Q: How does a binder grip a site that mixes aromatic side chains, which call for nonpolar partners, with a glycine-rich loop whose exposed backbone calls for hydrogen bonds? The target is a eukaryotic peptidylprolyl isomerase, and the binder is a nanobody.

Target sequence: MSAFVPVPGCATRFRVLNQAPPSAPVVERGDVVVVHAKGVVKETQKTFWSTKDPGQKPFEYTAGVGGVITGWDRGCLGARVGETRELDIPASEGYGAGGFPAWGIPPNGALVFEIEVLSVRGK

Starting nanobody: EVQLVESGGGLVQPGGSLTLSCAASGSTSNIIRMAWYRQAPGKKRELVAGITRGGSAYYMDSVKGRFTISRDNAKNSVYLQMNSLRAEDTAVYYCTAREPLPASPGLYAYWGQGTLVTVSS

Backbone model:
Amino acid sequence: MSAFVPVPGCATRFRVLNQAPPSAPVVERGDVVVVHAKGVVKETQKTFWSTKDPGQKPFEYTAGVGGVITGWDRGCLGARVGETRELDIPASEGYGAGGFPAWGIPPNGALVFEIEVLSVRGK
Amino acid sequence: EVQLVESGGGLVQPGGSLTLSCAASGSTSNIIRMAWYRQAPGKKRELVAGITRGGSAYYMDSVKGRFTISRDNAKNSVYLQMNSLRAEDTAVYYCTAREPLPASPGLYAYWGQGTLVTVSS
């Protein structure tokens, strides 16, 4: 496992849990990315969402365009297909002062996301 | 429901400056992020800069050091200060505001009508 490093321009930090081959495609802004993901409330360590739960499937999004919370969106740029990242996302780059009560995320809740990059369309 | 109104676009010479404004109204309490996008003729719309409700700002590489995004909570407004403008910055600039979807990590986006910035010598 790697040490935590900052996401450029963000308070979010990440580390690589599982490295991808150096030749694997890179997630860039505008790419359509398919991931497995698990989200955890940092303070309580409670999992609030996982694509590997029964009835769930891999999640698809467009990278770097604001389609997901800031820490995730910015934190996955530069990841390679096959890489798993752990993202340490402060509330300011997550759901903020309002939290996300439907998922048990409290006001000012910090998040840990584990993101496995499965594919990037057209790469 | 959220309405966004952009202003501040216009014609400016290379090296010049403009400040874009975006005023949000309506049901804004769930907005967690506001951002500026731009679209030049014949090109895809691209994210320029964004700012979270907590004040964390981020930028595309080509505008870092030249553009600054900021917010004014009292006016429900965000601003884009654009300095050292170049011809390639010519585009329609759109404001967005995003809120969480109920059962997804995805965010719903509200869009403004856009404001034209032309950088011409």

A: All structures and binding outcomes here are computed predictions, not experimental measurements. Numbering runs sequentially along each chain, not by an antibody scheme. The nanobody's third binding loop, CDR3, sets prolines against the aromatic rings and shares the glycine-rich loop with CDR1 and the framework. CDR2 covers a polar patch around target Thr70, Arg74 and Glu93. Each step is compared with the parent, the best design so far.

Q: What does changing arginine 33 to alanine in CDR1 do?

A: It is strongly disfavored by the calculation. Arg33 hydrogen-bonds to target Thr70 and the backbone of Gly66 and Val68, and rests against Gly66. A methyl group cannot supply those bonds, which may contribute, but the variant has no reliable modelled placement.

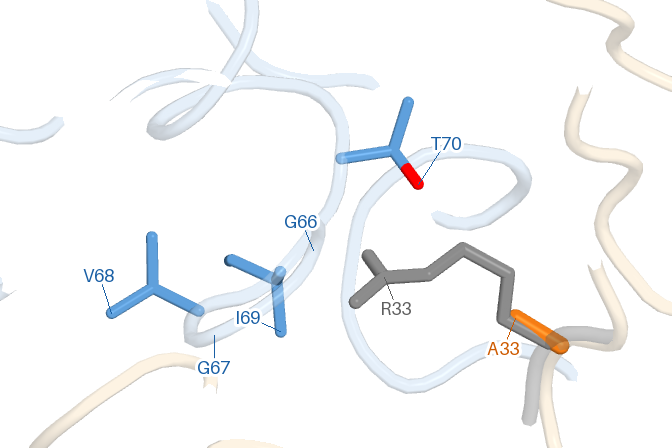
Arginine 33 (gray) to alanine (orange), overlaid on the parent's pose, with target residues Gly66 through Thr70 in blue. In every panel, a dashed line is a polar contact in that particular model; the description keeps to bonds found in a majority of the models.

Q: And tyrosine 58 to glutamine in CDR2?

A: That is predicted to be beneficial and becomes the parent. Both side chains lie against target Thr70 and Arg74, where a flexible amide may suit the polar surroundings better than a ring. Binder Arg33 meanwhile loses its contacts with target Gly66 and Val68, so those appear dispensable.

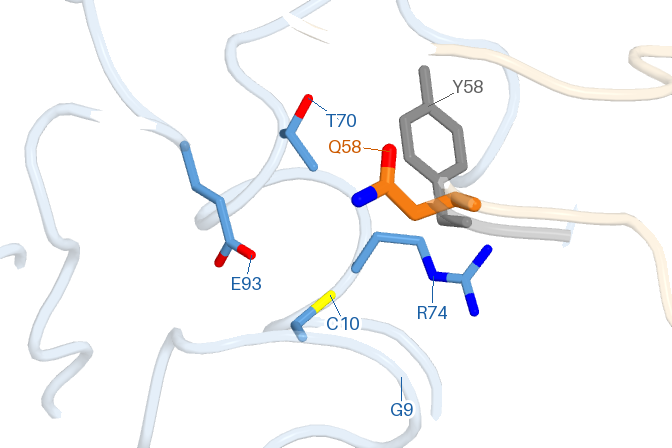
Tyrosine 58 to glutamine, with target Gly9, Thr70, Arg74 and Glu93.

Q: What about alanine 103 to aspartate in CDR3?

A: It is predicted to be neutral, so the parent stays. Either residue only grazes target Trp103, and the added charge apparently finds little to interact with.

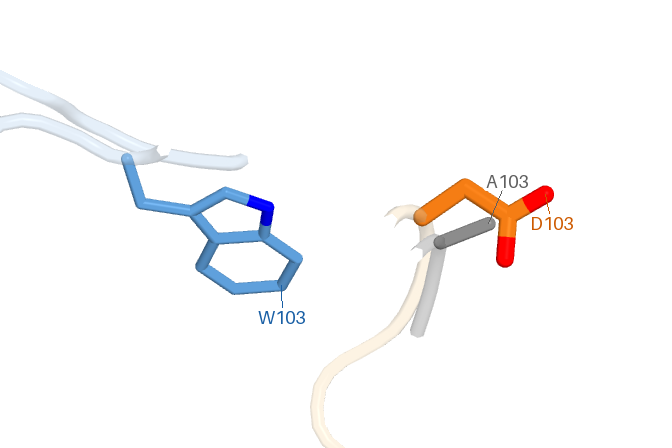
Alanine 103 to aspartate, beside target Trp103.

Q: How does glycine 106 to serine in CDR3 fare?

A: It is predicted to destabilize the complex severely and is dropped. Gly106 lightly touches target Phe59, Gly67 and Val68, while the serine variant cannot be placed with confidence. Such faint contacts do not explain the loss; perhaps the loop needs glycine's small size or backbone freedom.

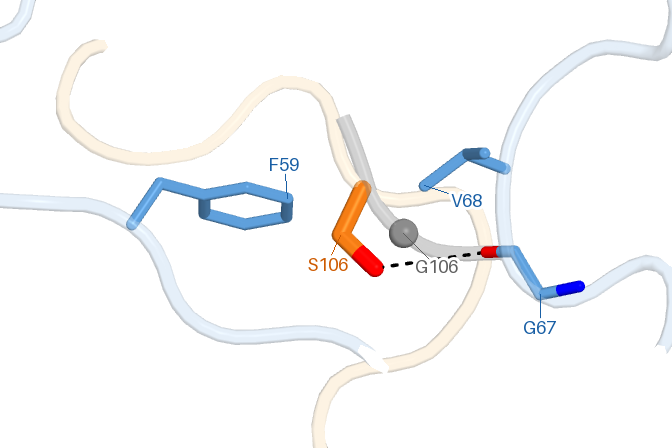
Glycine 106 to serine, with target Phe59, Gly67 and Val68.

Q: Next door, what about leucine 107 to threonine?

A: The calculation strongly disfavors it, yielding no dependable arrangement. Leu107 makes a backbone-to-backbone hydrogen bond with target Gly67 and nestles against Gly67, Val68 and Ile69. Threonine is shorter, polar and branched near the backbone, so it probably cannot reproduce that fit. Leucine stays.

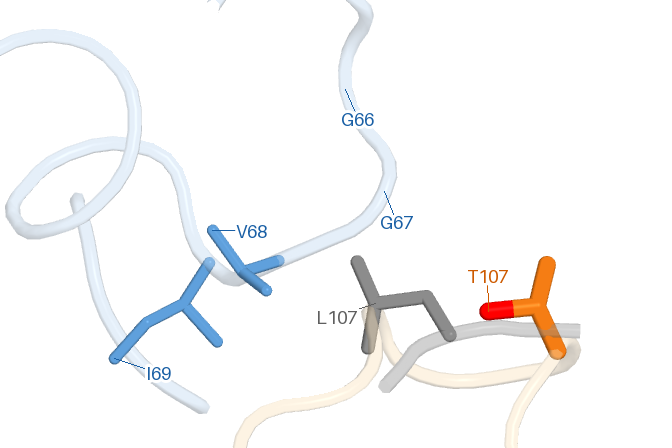
Leucine 107 to threonine, with target Gly66 through Ile69.

Q: What comes of proline 102 to glutamate in CDR3?

A: It is predicted to stabilize the complex and is carried forward. Glu102 keeps proline's backbone hydrogen bond to target Trp103 and adds packing against target Phe100 and Ala102. The longer side chain's reach may matter more than its charge, as no salt bridge appears. Elsewhere, binder Ser56 stops packing against target Glu93.

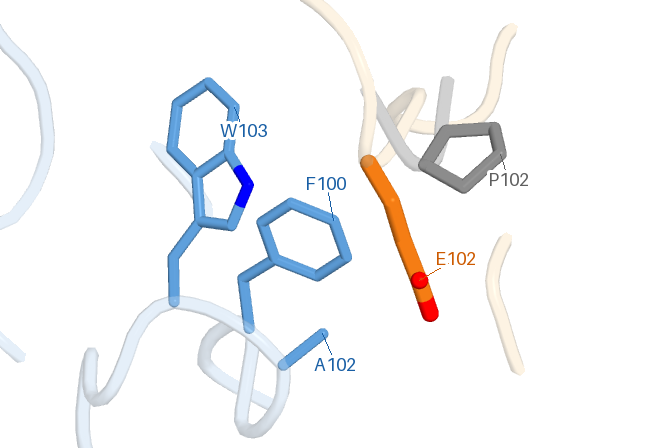
Proline 102 to glutamate, with target Phe100, Ala102 and Trp103.

Q: Suppose isoleucine 32 to phenylalanine in CDR1 comes with leucine 101 to methionine in CDR3?

A: The pair is predicted to be highly deleterious and is discarded. In the parent, Ile32 leans on target Tyr95, while Leu101 brushes target Phe100 and Trp103. The variant has no trustworthy pose. A rigid ring might crowd Tyr95, but neither change can be blamed separately.

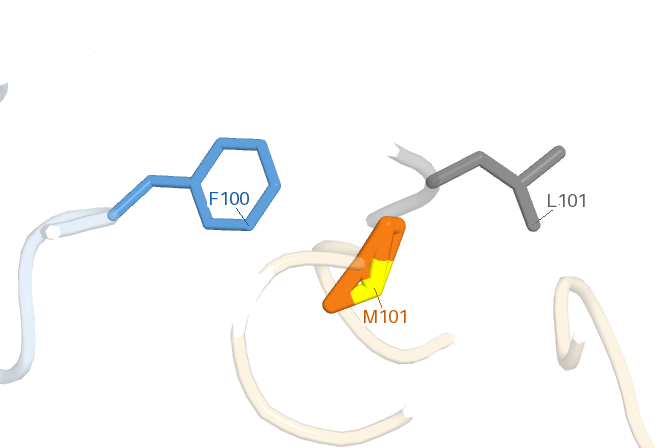
Leucine 101 to methionine, overlaid on the parent's pose near target Phe100.

Q: And proline 100 to valine with proline 105 to phenylalanine, both in CDR3?

A: Together they are heavily disfavored by the calculation, so both prolines remain. Pro100 sits against target Tyr95 and Phe100, and Pro105 among target Trp49, Phe59, Trp72 and Trp103. No convincing placement emerges for the variant. Compact proline rings plausibly fit these aromatic surfaces while stiffening the loop, though either change could cause the loss.

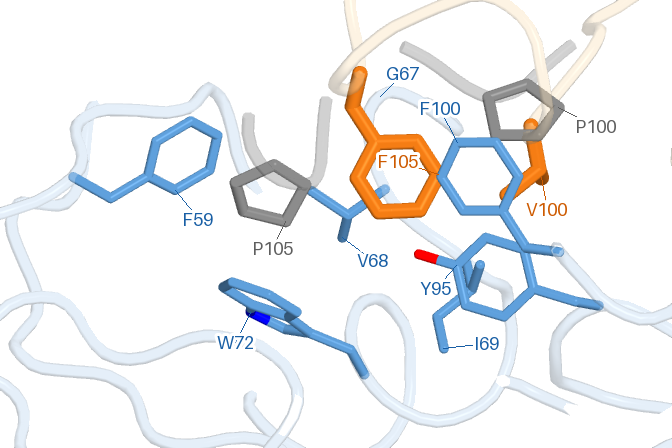
Proline 100 to valine and proline 105 to phenylalanine, overlaid on the parent's pose with target Phe59, Trp72, Tyr95 and Phe100.

Q: What happens with arginine 33 to isoleucine?

A: It is predicted to destabilize the complex greatly and is not kept. In this parent, Arg33 retains its hydrogen bond to target Thr70. Isoleucine, like alanine, gives no reliable pose, suggesting that a nonpolar side chain is poorly suited here.

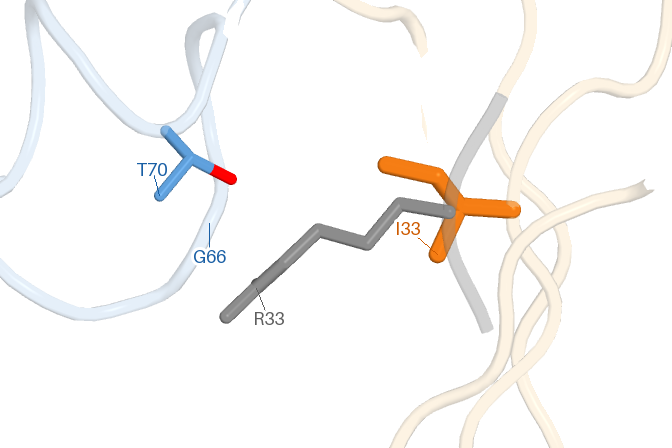
Arginine 33 to isoleucine, with target Gly66 and Thr70.

Q: How about arginine 33 to asparagine together with leucine 101 to valine?

A: This pair is favored by the calculation, and both enter the parent. Asn33 only skims target Thr70, giving up arginine's hydrogen bond. Val101, like leucine, just reaches target Phe100 and Trp103, and binder Glu102 loses its packing against Phe100. These contacts do not explain the gain, and neither change earns separate credit. Arginine is evidently replaceable, at least alongside Val101.

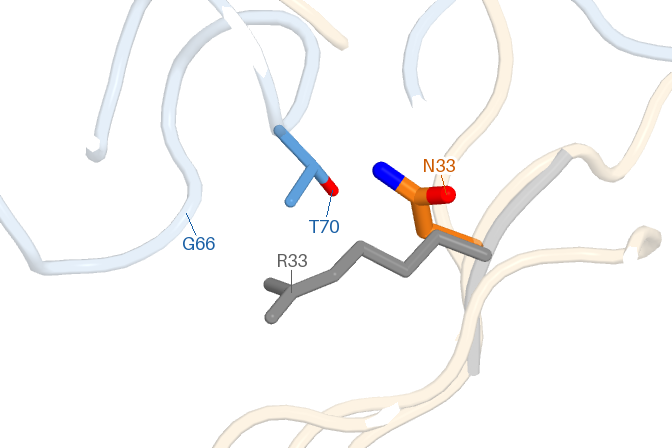
Arginine 33 to asparagine, with target Gly66 and Thr70.

Q: From there, what does asparagine 33 to threonine do?

A: It is predicted to be deleterious, so asparagine stays. Both make only marginal contact with target Thr70, leaving the difference unexplained. Polarity alone seems insufficient; threonine's branching near the backbone, shared with isoleucine, might suit CDR1 poorly.

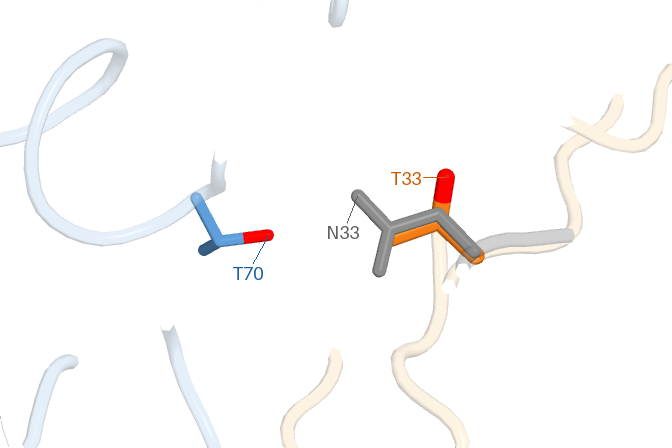
Asparagine 33 to threonine, beside target Thr70.

Q: And serine 104 to glycine in CDR3?

A: The calculation is indifferent, and serine is retained. Ser104 rests on target Phe59, whereas Gly104 hydrogen-bonds through its backbone to target Tyr95. Binder Ala103 gains packing against target Trp49 and Trp103, as does binder Pro105 against target Val68. However, binder Thr52 and Ser56 lose their hydrogen bonds to target Ser92 and Glu93, and binder Glu102 no longer packs against target Ala102. The gains and losses appear to cancel.

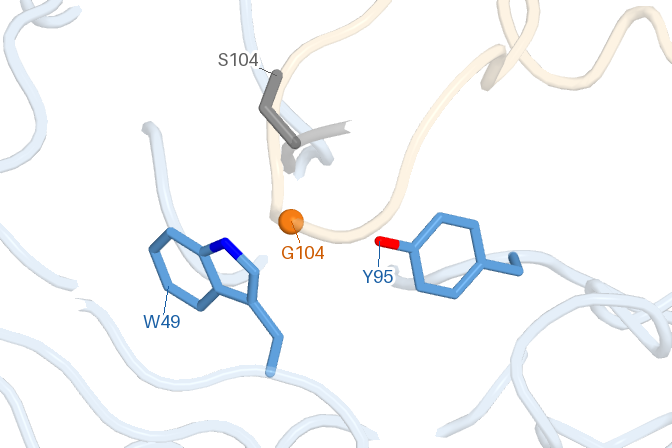
Serine 104 to glycine, with the parent overlaid on the variant's pose near target Trp49 and Tyr95.

Q: What if the step is glutamine 58 to tyrosine, restoring the starting residue?

A: The reversal is disfavored by the calculation and set aside. In the current parent, Gln58 hydrogen-bonds to target Arg74 and the backbone of target Gly9, besides packing against Arg74. Tyrosine lies against target Thr70 and Arg74 but makes neither bond. An amide, able to donate and accept through separate atoms, seems the better match.

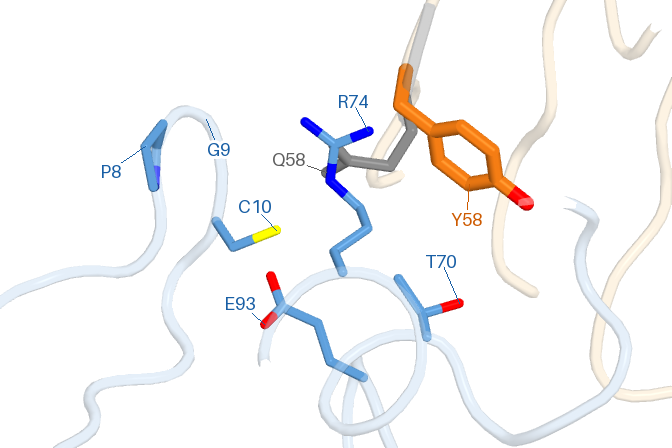
Glutamine 58 to tyrosine, with target Gly9, Thr70 and Arg74.

Q: And glutamine 58 to isoleucine?

A: It is predicted to destabilize the complex, so glutamine remains. Isoleucine keeps the packing against target Arg74 but loses the hydrogen bonds, again suggesting that this patch rewards more than surface contact.

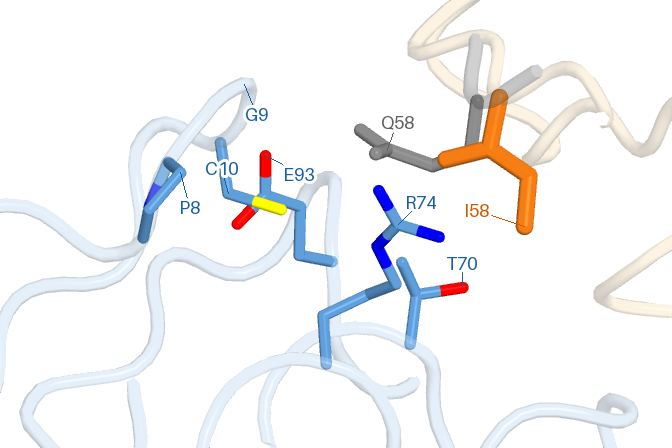
Glutamine 58 to isoleucine, with target Gly9, Thr70 and Arg74.

Q: What does leucine 107 to phenylalanine do?

A: It is predicted to be severely deleterious and is not adopted. Leucine's backbone bond to target Gly67 and its fit along Gly67 to Ile69 give way to an uncertain pose. Since smaller threonine also fares badly, the position probably needs leucine's particular shape as well as its nonpolar character.

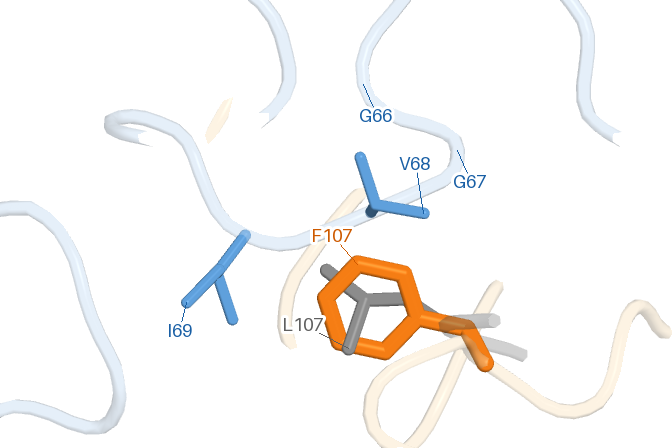
Leucine 107 to phenylalanine, with target Gly66 through Ile69.

Q: Which design comes out best overall?

A: The one carrying tyrosine 58 to glutamine, proline 102 to glutamate, arginine 33 to asparagine and leucine 101 to valine. It is strongly favored over the start by the calculation, and its interface is confidently predicted.

Final nanobody: EVQLVESGGGLVQPGGSLTLSCAASGSTSNIINMAWYRQAPGKKRELVAGITRGGSAQYMDSVKGRFTISRDNAKNSVYLQMNSLRAEDTAVYYCTAREPVEASPGLYAYWGQGTLVTVSS

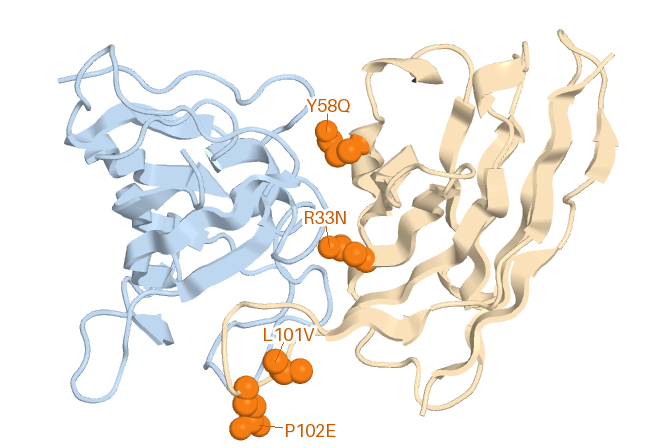
The whole final complex, with the target pale blue, the binder pale orange and side chains that differ from the start as orange spheres.

Q: What does this target want from a binder?

A: The predictions favor a closely fitted CDR3: Pro100 and Pro105 against the target's aromatic rings, glycine at 106, and leucine at 107 along the glycine-rich loop. Around that core, they favor glutamine at binder position 58, where it can hydrogen-bond to target Gly9 and Arg74, glutamate over proline at 102, and asparagine at 33 paired with valine at 101.

In the model, binder Tyr37 and Arg98 also hydrogen-bond to the glycine-rich loop's backbone, and Thr52 and Ser56 to the polar patch, while binder Leu47 and Ile32 cover target Val65 and Tyr95. None of these is changed alone, so their individual importance is unknown.

The predictions tolerate aspartate at binder position 103 or glycine at 104, without gain. They argue against alanine, isoleucine or threonine at 33, tyrosine or isoleucine at 58, and phenylalanine at 32 combined with methionine at 101. In the core, they strongly disfavor serine at 106, threonine or phenylalanine at 107, and exchanging the two prolines together for valine and phenylalanine.